The site on this target, a Nitrosopumilus output domain-containing protein from Nitrosotenuis, poses a problem of mixed chemistry. It is mostly helical, and its greasy side chains, including methionine, valine and phenylalanine, share the surface with charges of both signs. A binder has to cover the hydrocarbon without paying too much for taking water away from the charges. Ours is a nanobody of 124 residues. All the structures and binding outcomes here come from prediction, and none from measurement.

Target sequence: MDTENNAKRALLAFAVESTLLRMGKPVYEKVTSKLEKDYNCYIPDCQENPEFLKRVLQDIFGDAYDDIINEIRTELGEFISQKYFDDFIKTLAR

Starting nanobody: QVQLVESGGGLVQAGGSLRLSCAASRYDSNIRPMAWFRRAPGKEREFVAAIFLFIDIAYYADSVKGRFTISRDHAKNTVSLQMNSLRPEDTAVYYCAISREFNPVLTVSTINYWGQGTRVTVSA

This is the structural model for those sequences.
């Protein structure tokens, strides 16, 4: 029924995964492994529990955390004007 | 506006070691890799090694794997290149570089900032 929400969910997951993969597979795998180990979740689950992704990214990126959030925002491009995506980014930046 | 300053170059006998250092001023992004490239006489610049500042994940050219180690000091925006088991073919000017992109697959065309270079000469 809610095909638009599924598409938004997929785009959000793609933006996060694409950003991480552009830094190379070792960075991507460090993030996905820590999400799975610490929270038993995956990047597509981020919209339901954005705080888990936030904690993992803060731990891994440290002082570079704001930079990675900005790159995810850039990957979303013009979609950031939509509330769904803006709210996600605001939650990570909080 | 980023400035890169290399140090540690010099003359060394084959089989010896040298440690290069590079400090970056006004480096605003921690997710772009810092890298070493080198240019031997009569050749083009070639990739040597790269590392992220925020995480100890490093990449090496095949020709230096096992002999060179890149490391970082995140607090000082500094990277180092420990060069062991040096060979005459390692003779080159070594350049510190910062990528335009955060992708660790680096070529000369992906580099936004270069240092002035430090000369390494390995005698037979």
């Amino acid at each position: 029924m809610d095909t638009e929400n599924n598409a938004k969910r997929a785009l959000l997951a793609f933006a996060v995964e694409s950003t991480l993969l552009r830094m190379g597979k070792p960075v991507y795998e460090k993030v996905t492994s820590k999400l799975e180990k610490d929270y038993n979740c995956y990047i597509p689950d981020c919209q339901e529990n954005p705080e888990f992704l936030k904690r993992v990214l803060q731990d891994i990126f440290g002082d570079a955390y704001d930079d990675i959030i900005n790159e995810i925002r850039t990957e979303l491009g013009e979609f950031i004007s939509q509330k769904y995506f803006d709210d996600f980014i605001k939650t990570l930046a909080r | 506006q980023v400035q890169l300053v290399e140090s540690g170059g010099g003359l060394v006998q084959a089989g010896g070691s040298l440690r290069l250092s590079c400090a970056a001023s006004r480096y605003d992004s921690n997710i772009r890799p810092m890298a070493w490239f080198r240019r031997a006489p009569g050749k083009e610049r070639e990739f040597v090694a790269a590392i992220f500042l925020f995480i100890d994940i490093a990449y090496y050219a095949d020709s230096v794997k096992g002999r060179f180690t890149i490391s970082r000091d995140h607090a000082k925006n500094t990277v180092s290149l420990q060069m062991n088991s040096l060979r005459p073919e390692d003779t080159a000017v070594y350049y510190c570089a910062i990528s335009r992109e955060f992708n660790p697959v680096l070529t000369v065309s992906t580099i936004n900032y270069w240092g002035q270079g430090t000369r390494v000469t390995v005698s037979a």

Numbering runs sequentially along each chain and follows no antibody scheme. Each mutant carries one swap, made in the running best, which is at first the starting nanobody.

## Mutant 1: Ile31

As a result of changing isoleucine 31 to asparagine, predicted affinity decreases. This CDR1 isoleucine lies against the target's Met23, Phe61, Asp67 and Glu71, whereas the mutant cannot be placed reliably. Asparagine is similar in size but polar, so I infer that this spot prefers hydrocarbon despite the nearby acids. Isoleucine stays.

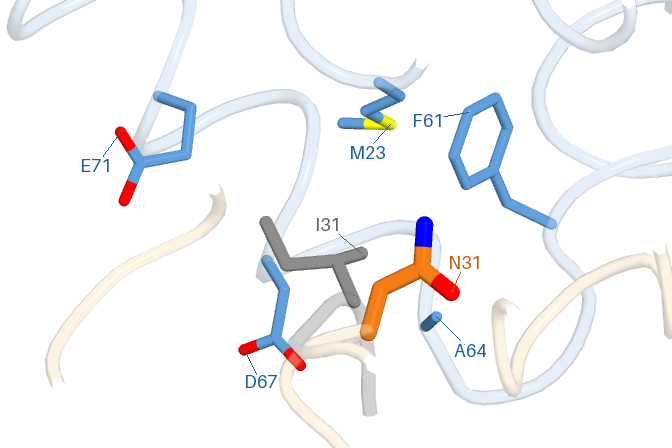
Isoleucine 31 (gray) to asparagine (orange), with the mutant laid onto the earlier design's pose and target Met23, Phe61, Ala64, Asp67 and Glu71 in blue. Each close-up shows one of several predicted models, with close polar atoms joined by dashes; the text follows the consensus of the predictions, so the two can differ.

## Mutant 2: Asn30

Against the running best, the asparagine 30 to proline mutant wins on predicted affinity. In CDR1, the asparagine touches target Ala64 and makes a backbone hydrogen bond to target Asp67. Proline, which has no amide hydrogen to donate, keeps only the Ala64 contact. The contacts do not explain the gain, though a less polar side chain may sit better on alanine. Pro30 is carried forward.

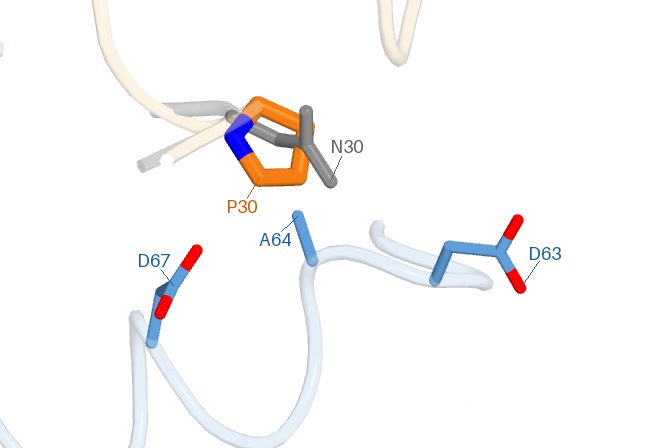
Asparagine 30 to proline, beside target Asp63, Ala64 and Asp67.

## Mutant 3: Phe52

Swapping phenylalanine 52 to isoleucine flags a large predicted loss of affinity. The CDR2 ring rests on target Met23 and Val27, and with isoleucine no convincing complex forms in the model. Both side chains are hydrophobic, which suggests that the ring's reach or flat face matters here. Phenylalanine stays.

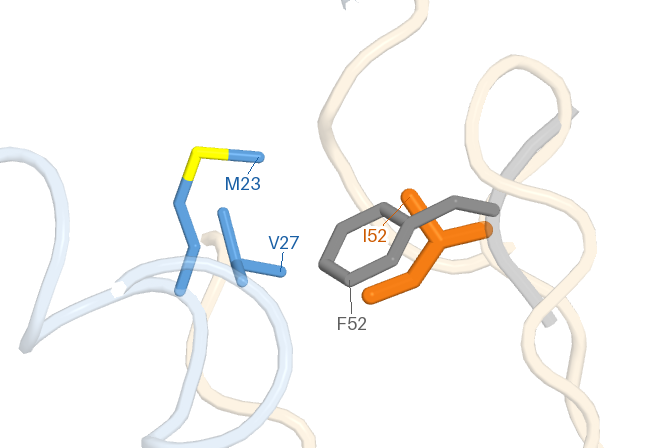
Phenylalanine 52 to isoleucine, with target Met23 and Val27.

## Mutant 4: Ile31

The isoleucine 31 to phenylalanine mutant is predicted to engage the target far less strongly than the running best does. The isoleucine now meets target Met23, Asp67 and Glu71, while the ring leaves the binding geometry uncertain. Taken with the asparagine result, this points to a space that suits something both nonpolar and compact. The swap is dropped.

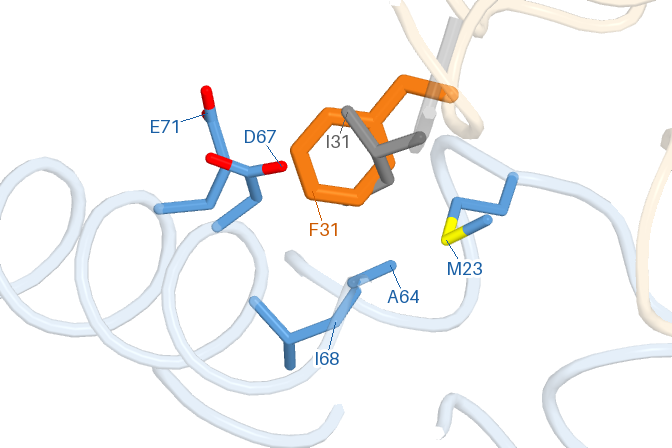
Isoleucine 31 to phenylalanine, among target Met23, Ala64, Asp67, Ile68 and Glu71.

## Mutant 5: Tyr59

On changing tyrosine 59 to isoleucine, computed affinity falls steeply. In the running best, this CDR2 tyrosine leans on target Pro26 and hydrogen-bonds to the backbone of target Met23. The mutant has no trustworthy placement. Aromatic rings often pair well with proline, and isoleucine offers neither ring nor hydroxyl, so either loss could be responsible. Tyrosine is kept.

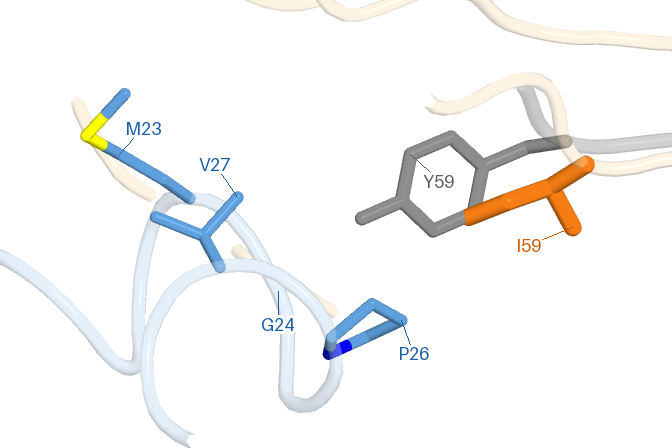
Tyrosine 59 to isoleucine, near target Met23, Gly24, Pro26 and Val27.

## Mutant 6: Phe102

Set against the running best, phenylalanine 102 to histidine loses on predicted affinity. This CDR3 phenylalanine contacts target Arg22, Met23 and Glu71; where histidine would sit is unresolved. Histidine keeps a flat ring, but a smaller, more polar one, probably a poorer partner for methionine and for the carbon stems of the charged residues. Phenylalanine remains.

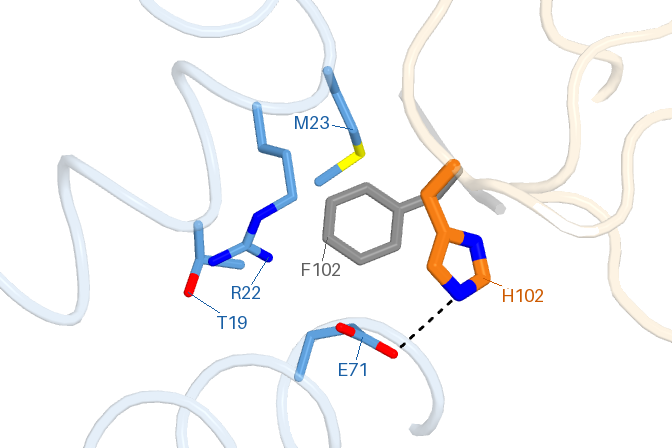
Phenylalanine 102 to histidine, with target Thr19, Arg22, Met23 and Glu71.

## Mutant 7: Ile55

For isoleucine 55 to arginine, the prediction flags a large drop in affinity. The CDR2 isoleucine sits against target Lys30, whose long hydrocarbon stem offers a nonpolar surface. Arginine would bring extra length and a like charge to that lysine. Either could hurt, but the modelled complex is too uncertain to tell. The running best is unchanged.

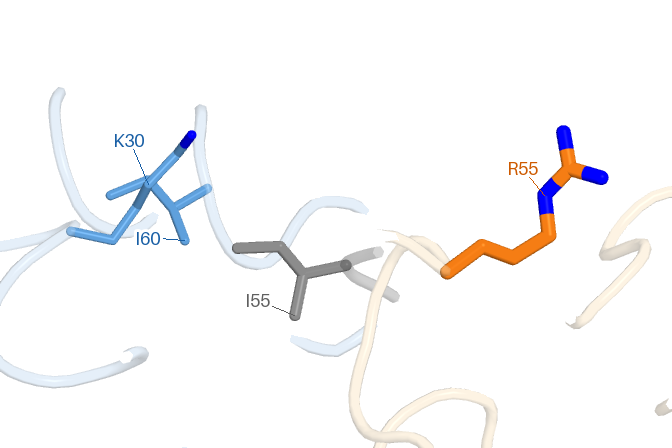
Isoleucine 55 to arginine, with the mutant laid onto the earlier design's pose beside target Lys30 and Ile60.

## Mutant 8: Tyr59

The tyrosine 59 to threonine mutant is expected to hold the target much less strongly than the running best does. Tyrosine's contact with target Pro26 and its bond to the target's Met23 backbone give way to an ill-defined complex. Threonine has a hydroxyl, but presumably on too short a stalk. As with isoleucine, a small branched residue seems unable to replace the ring, and tyrosine stays.

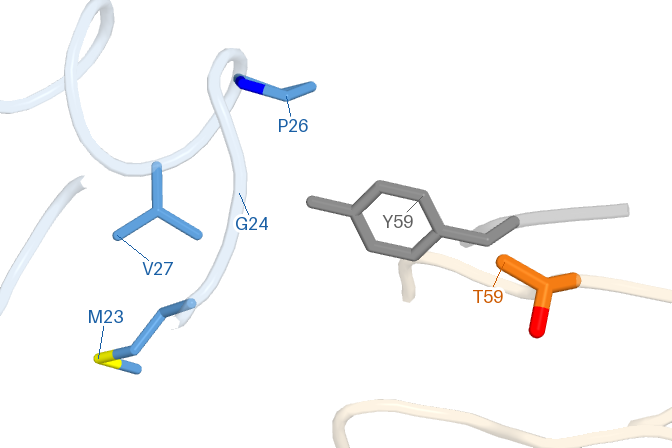
Tyrosine 59 to threonine, near target Met23, Gly24, Pro26 and Val27.

## Mutant 9: Pro104

As a result of swapping proline 104 to tyrosine, predicted affinity increases. The CDR3 proline touches only target Met23. Tyrosine covers target Met23 and Gly24, and its backbone hydrogen-bonds to that of target Arg22, plausibly because replacing proline frees an amide hydrogen.

Other contacts shift too: binder Phe102 picks up target Thr19, and target Val27 trades its contact with binder Phe52 for one with binder Ile55. The gain may therefore be spread across the interface. Tyr104 joins Pro30 in the running best.

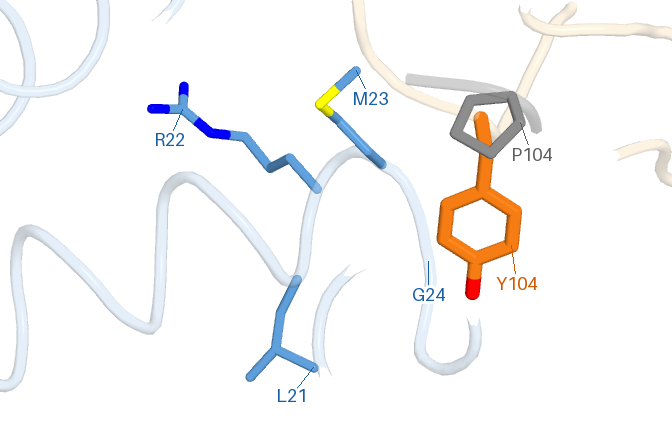
Proline 104 to tyrosine, alongside target Leu21, Arg22, Met23 and Gly24.

## Mutant 10: Ile31

Against the new running best, isoleucine 31 to phenylalanine loses heavily on computed affinity. Here the isoleucine fits among target Met23, Phe61, Asp67 and Glu71, and the ring again yields no dependable complex. The change in CDR3 apparently does nothing to make room for bulk in this part of CDR1. Isoleucine is retained.

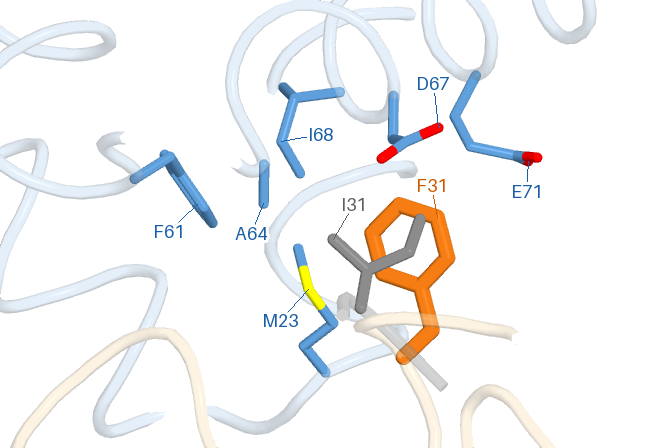
Isoleucine 31 to phenylalanine, among target Met23, Phe61, Ala64, Asp67, Ile68 and Glu71.

## Mutant 11: Phe52

The flag on phenylalanine 52 to threonine is a large predicted loss of affinity. The ring's only partner is now target Met23, yet without the ring the nanobody has no well-defined placement. Methionine sulfur interacts favorably with aromatic rings, and I suspect that threonine, like isoleucine, cannot reproduce that pairing. The swap is set aside.

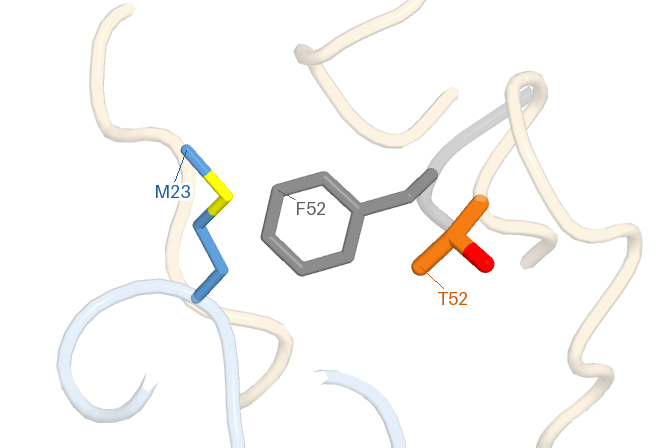
Phenylalanine 52 to threonine, next to target Met23.

## Mutant 12: Tyr104

The tyrosine 104 to histidine mutant is modelled as engaging the target less strongly than the running best does. Histidine keeps the main-chain bond to target Arg22 and the contacts with target Met23 and Gly24, and even adds hydrogen bonds to the target backbone at Arg22 and Gly24. Elsewhere, however, binder Pro30 leaves target Ala64 and binder Ile55 leaves target Lys30.

New hydrogen bonds must repay the cost of shedding water, and these perhaps cannot also make up for a smaller ring and lost packing. Tyrosine stays.

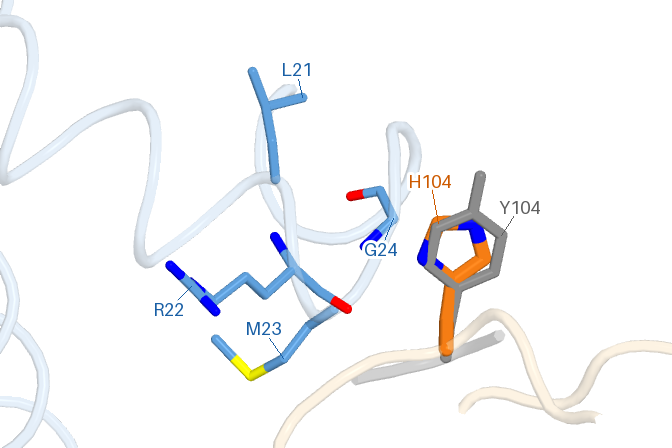
Tyrosine 104 to histidine, alongside target Leu21, Arg22, Met23 and Gly24.

## Mutant 13: Phe52

With the swap of phenylalanine 52 to tyrosine, computed affinity rises. Both rings lie on target Met23, and the added hydroxyl shows no hydrogen bond to the target, so the contacts leave the improvement unexplained. The result does agree with a preference for an aromatic residue here. Tyr52 is carried forward with Pro30 and Tyr104.

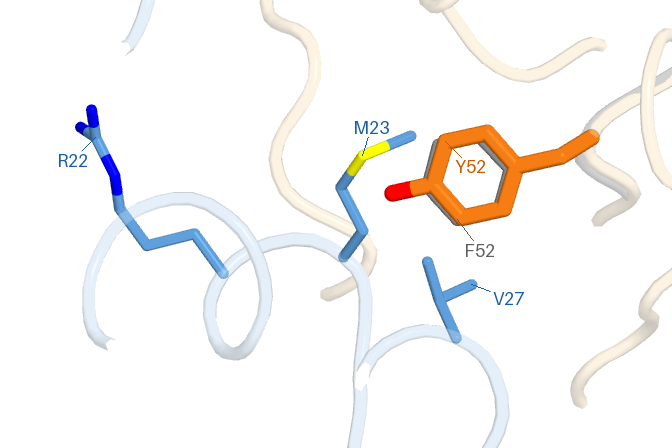
Phenylalanine 52 to tyrosine, with target Arg22, Met23 and Val27.

## Mutant 14: Ile55

Compared with the running best, isoleucine 55 to tyrosine loses by a wide margin on predicted affinity. Either residue touches target Lys30 and Ile60, and the differences appear elsewhere. Binder Ile31 loses target Met23 and Phe61 while gaining target Ile68, and binder Phe54 parts from target Ala64. My reading is that a bulky residue displaces the nanobody from its hydrophobic footing, which would fit the arginine result too. Isoleucine remains.

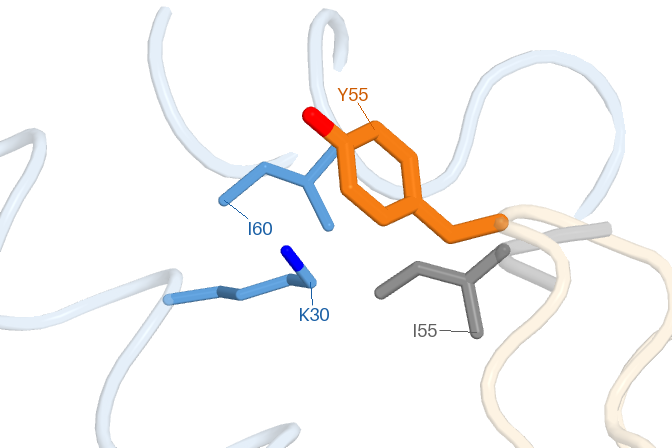
Isoleucine 55 to tyrosine, beside target Lys30 and Ile60.

## Mutant 15: Tyr52

Changing tyrosine 52 to arginine flags a steep fall in predicted affinity. Tyrosine covers target Met23, whereas the mutant gives no credible arrangement of the two proteins. Arginine has a flat end group, but it is charged and sits on a flexible chain, probably a poor substitute for a ring against methionine. Tyrosine is kept.

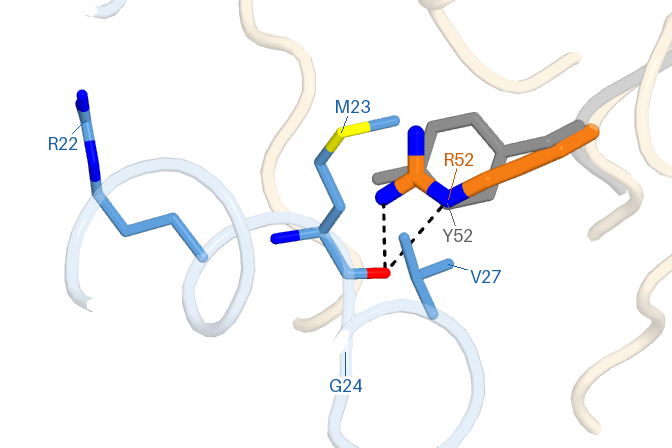
Tyrosine 52 to arginine, with target Arg22, Met23, Gly24 and Val27.

## Mutant 16: Pro30

The proline 30 to tyrosine mutant is predicted to engage the target about as strongly as the running best does. Tyrosine keeps proline's contact with target Ala64, reaches target Asp63 and restores the backbone hydrogen bond to target Asp67. These additions bring no clear advantage, but the tie suggests that proline's rigidity is not essential either. Proline stays.

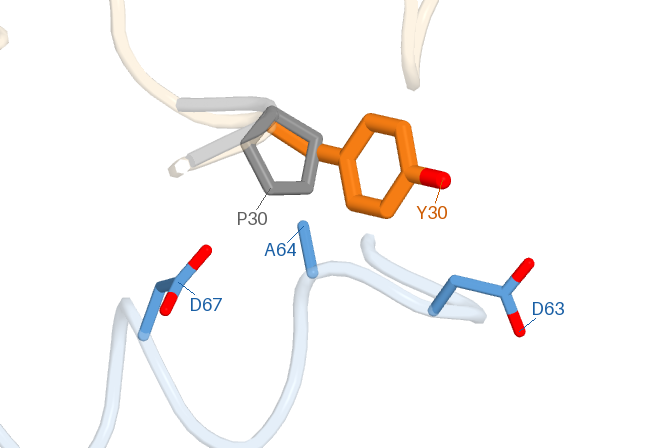
Proline 30 to tyrosine, beside target Asp63, Ala64 and Asp67.

## Mutant 17: Ser29

After the swap of serine 29 to tyrosine, predicted affinity roughly holds. This CDR1 serine hydrogen-bonds to target Asp67, while tyrosine finds no lasting partner on the target. That bond therefore seems to be worth little, perhaps because water serves the aspartate equally well. The running best keeps serine.

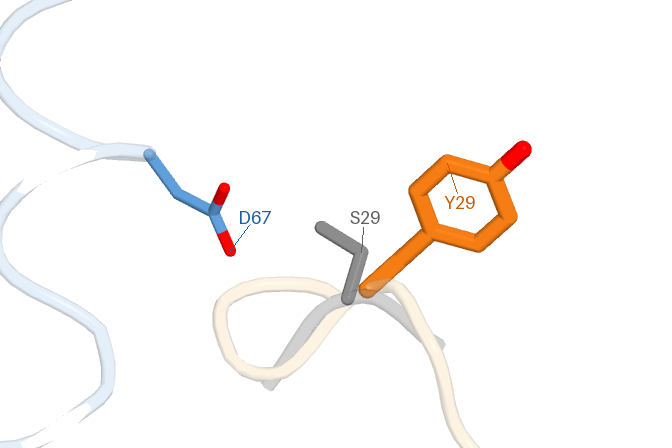
Serine 29 to tyrosine, shown with target Asp67.

## Mutant 18: Phe102

Against the running best, the phenylalanine 102 to arginine mutant loses badly on modelled affinity. Phenylalanine spans target Thr19, Arg22, Met23 and Glu71. Arginine retains only that glutamate, forming a salt bridge with it, and binder Ile31 also comes away from target Met23 and Phe61. The ion pair appears to be poor compensation for so much packing, in line with the earlier loss from polar histidine. Phenylalanine stays.

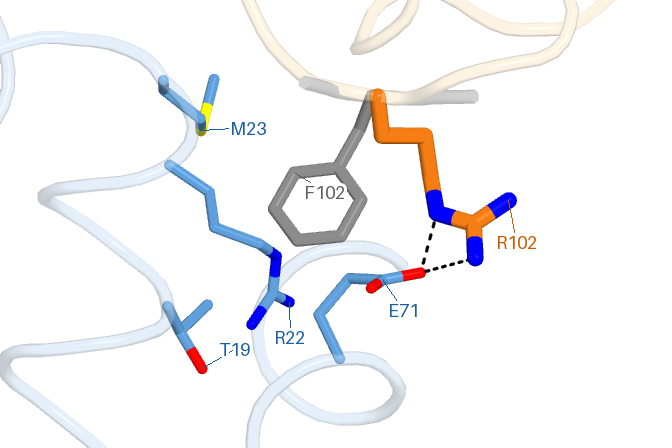
Phenylalanine 102 to arginine, with target Thr19, Arg22, Met23 and Glu71.

## Mutant 19: Tyr52

For tyrosine 52 to methionine, the prediction signals a large loss of affinity. With the ring gone from target Met23, the bound position is once more uncertain. Methionine is long, unbranched and hydrophobic, so reach and greasiness together seem insufficient. What it shares with isoleucine, threonine and arginine is the lack of an aromatic ring. Tyrosine is retained.

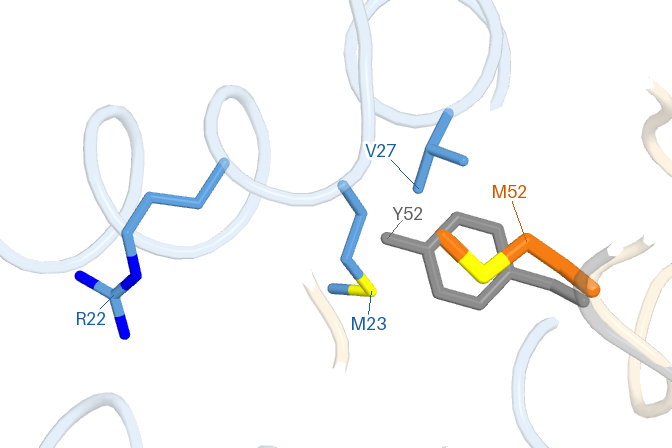
Tyrosine 52 to methionine, with target Arg22, Met23 and Val27.

## The overall best

The top-ranked design is mutant 13, which combines asparagine 30 to proline, phenylalanine 52 to tyrosine and proline 104 to tyrosine, one swap in each CDR. It is predicted to bind far better than the starting nanobody, and its interface is modelled with confidence.

Final sequence: QVQLVESGGGLVQAGGSLRLSCAASRYDSPIRPMAWFRRAPGKEREFVAAIYLFIDIAYYADSVKGRFTISRDHAKNTVSLQMNSLRPEDTAVYYCAISREFNYVLTVSTINYWGQGTRVTVSA

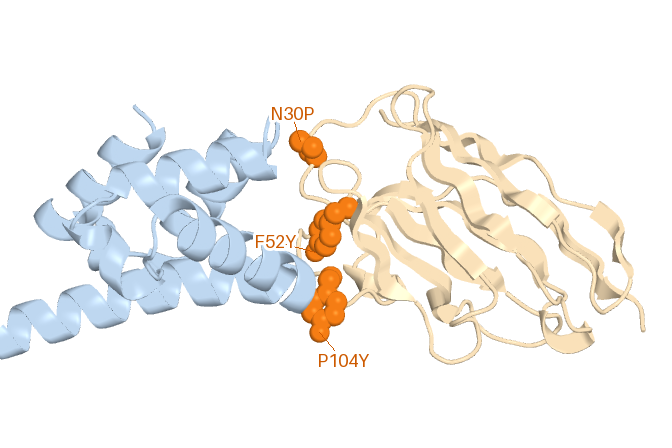
The whole final complex, with the target in pale blue, the binder in pale orange and the side chains that differ from the start as orange spheres.

## What this target wants

The predictions favor a binder that surrounds target Met23 with uncharged, mostly aromatic side chains. Binder position 52 wants a ring, with tyrosine ahead of phenylalanine, and position 102 does better with phenylalanine than with histidine or arginine. Tyrosine is preferred at binder positions 59 and 104, where packing comes with a hydrogen bond to the target's backbone, through the side chain at 59 and the main chain at 104.

Binder positions 31 and 55 favor the compact hydrocarbon of isoleucine, the first against target Met23 and Phe61, the second against target Lys30 and Ile60. Binder Phe54 and Ile57 add hydrophobic contacts, but no mutant tests their importance. Binder positions 29 and 30 look more permissive: serine and tyrosine tie at 29, while at 30 proline improves on asparagine and tyrosine matches proline.

The predictions argue against removing the binder's rings at 52 or 59, adding bulk at 31 or 55, and putting polar or charged groups at 31 or 102. They also give no reward for a salt bridge or extra hydrogen bonds that come at the cost of close nonpolar packing.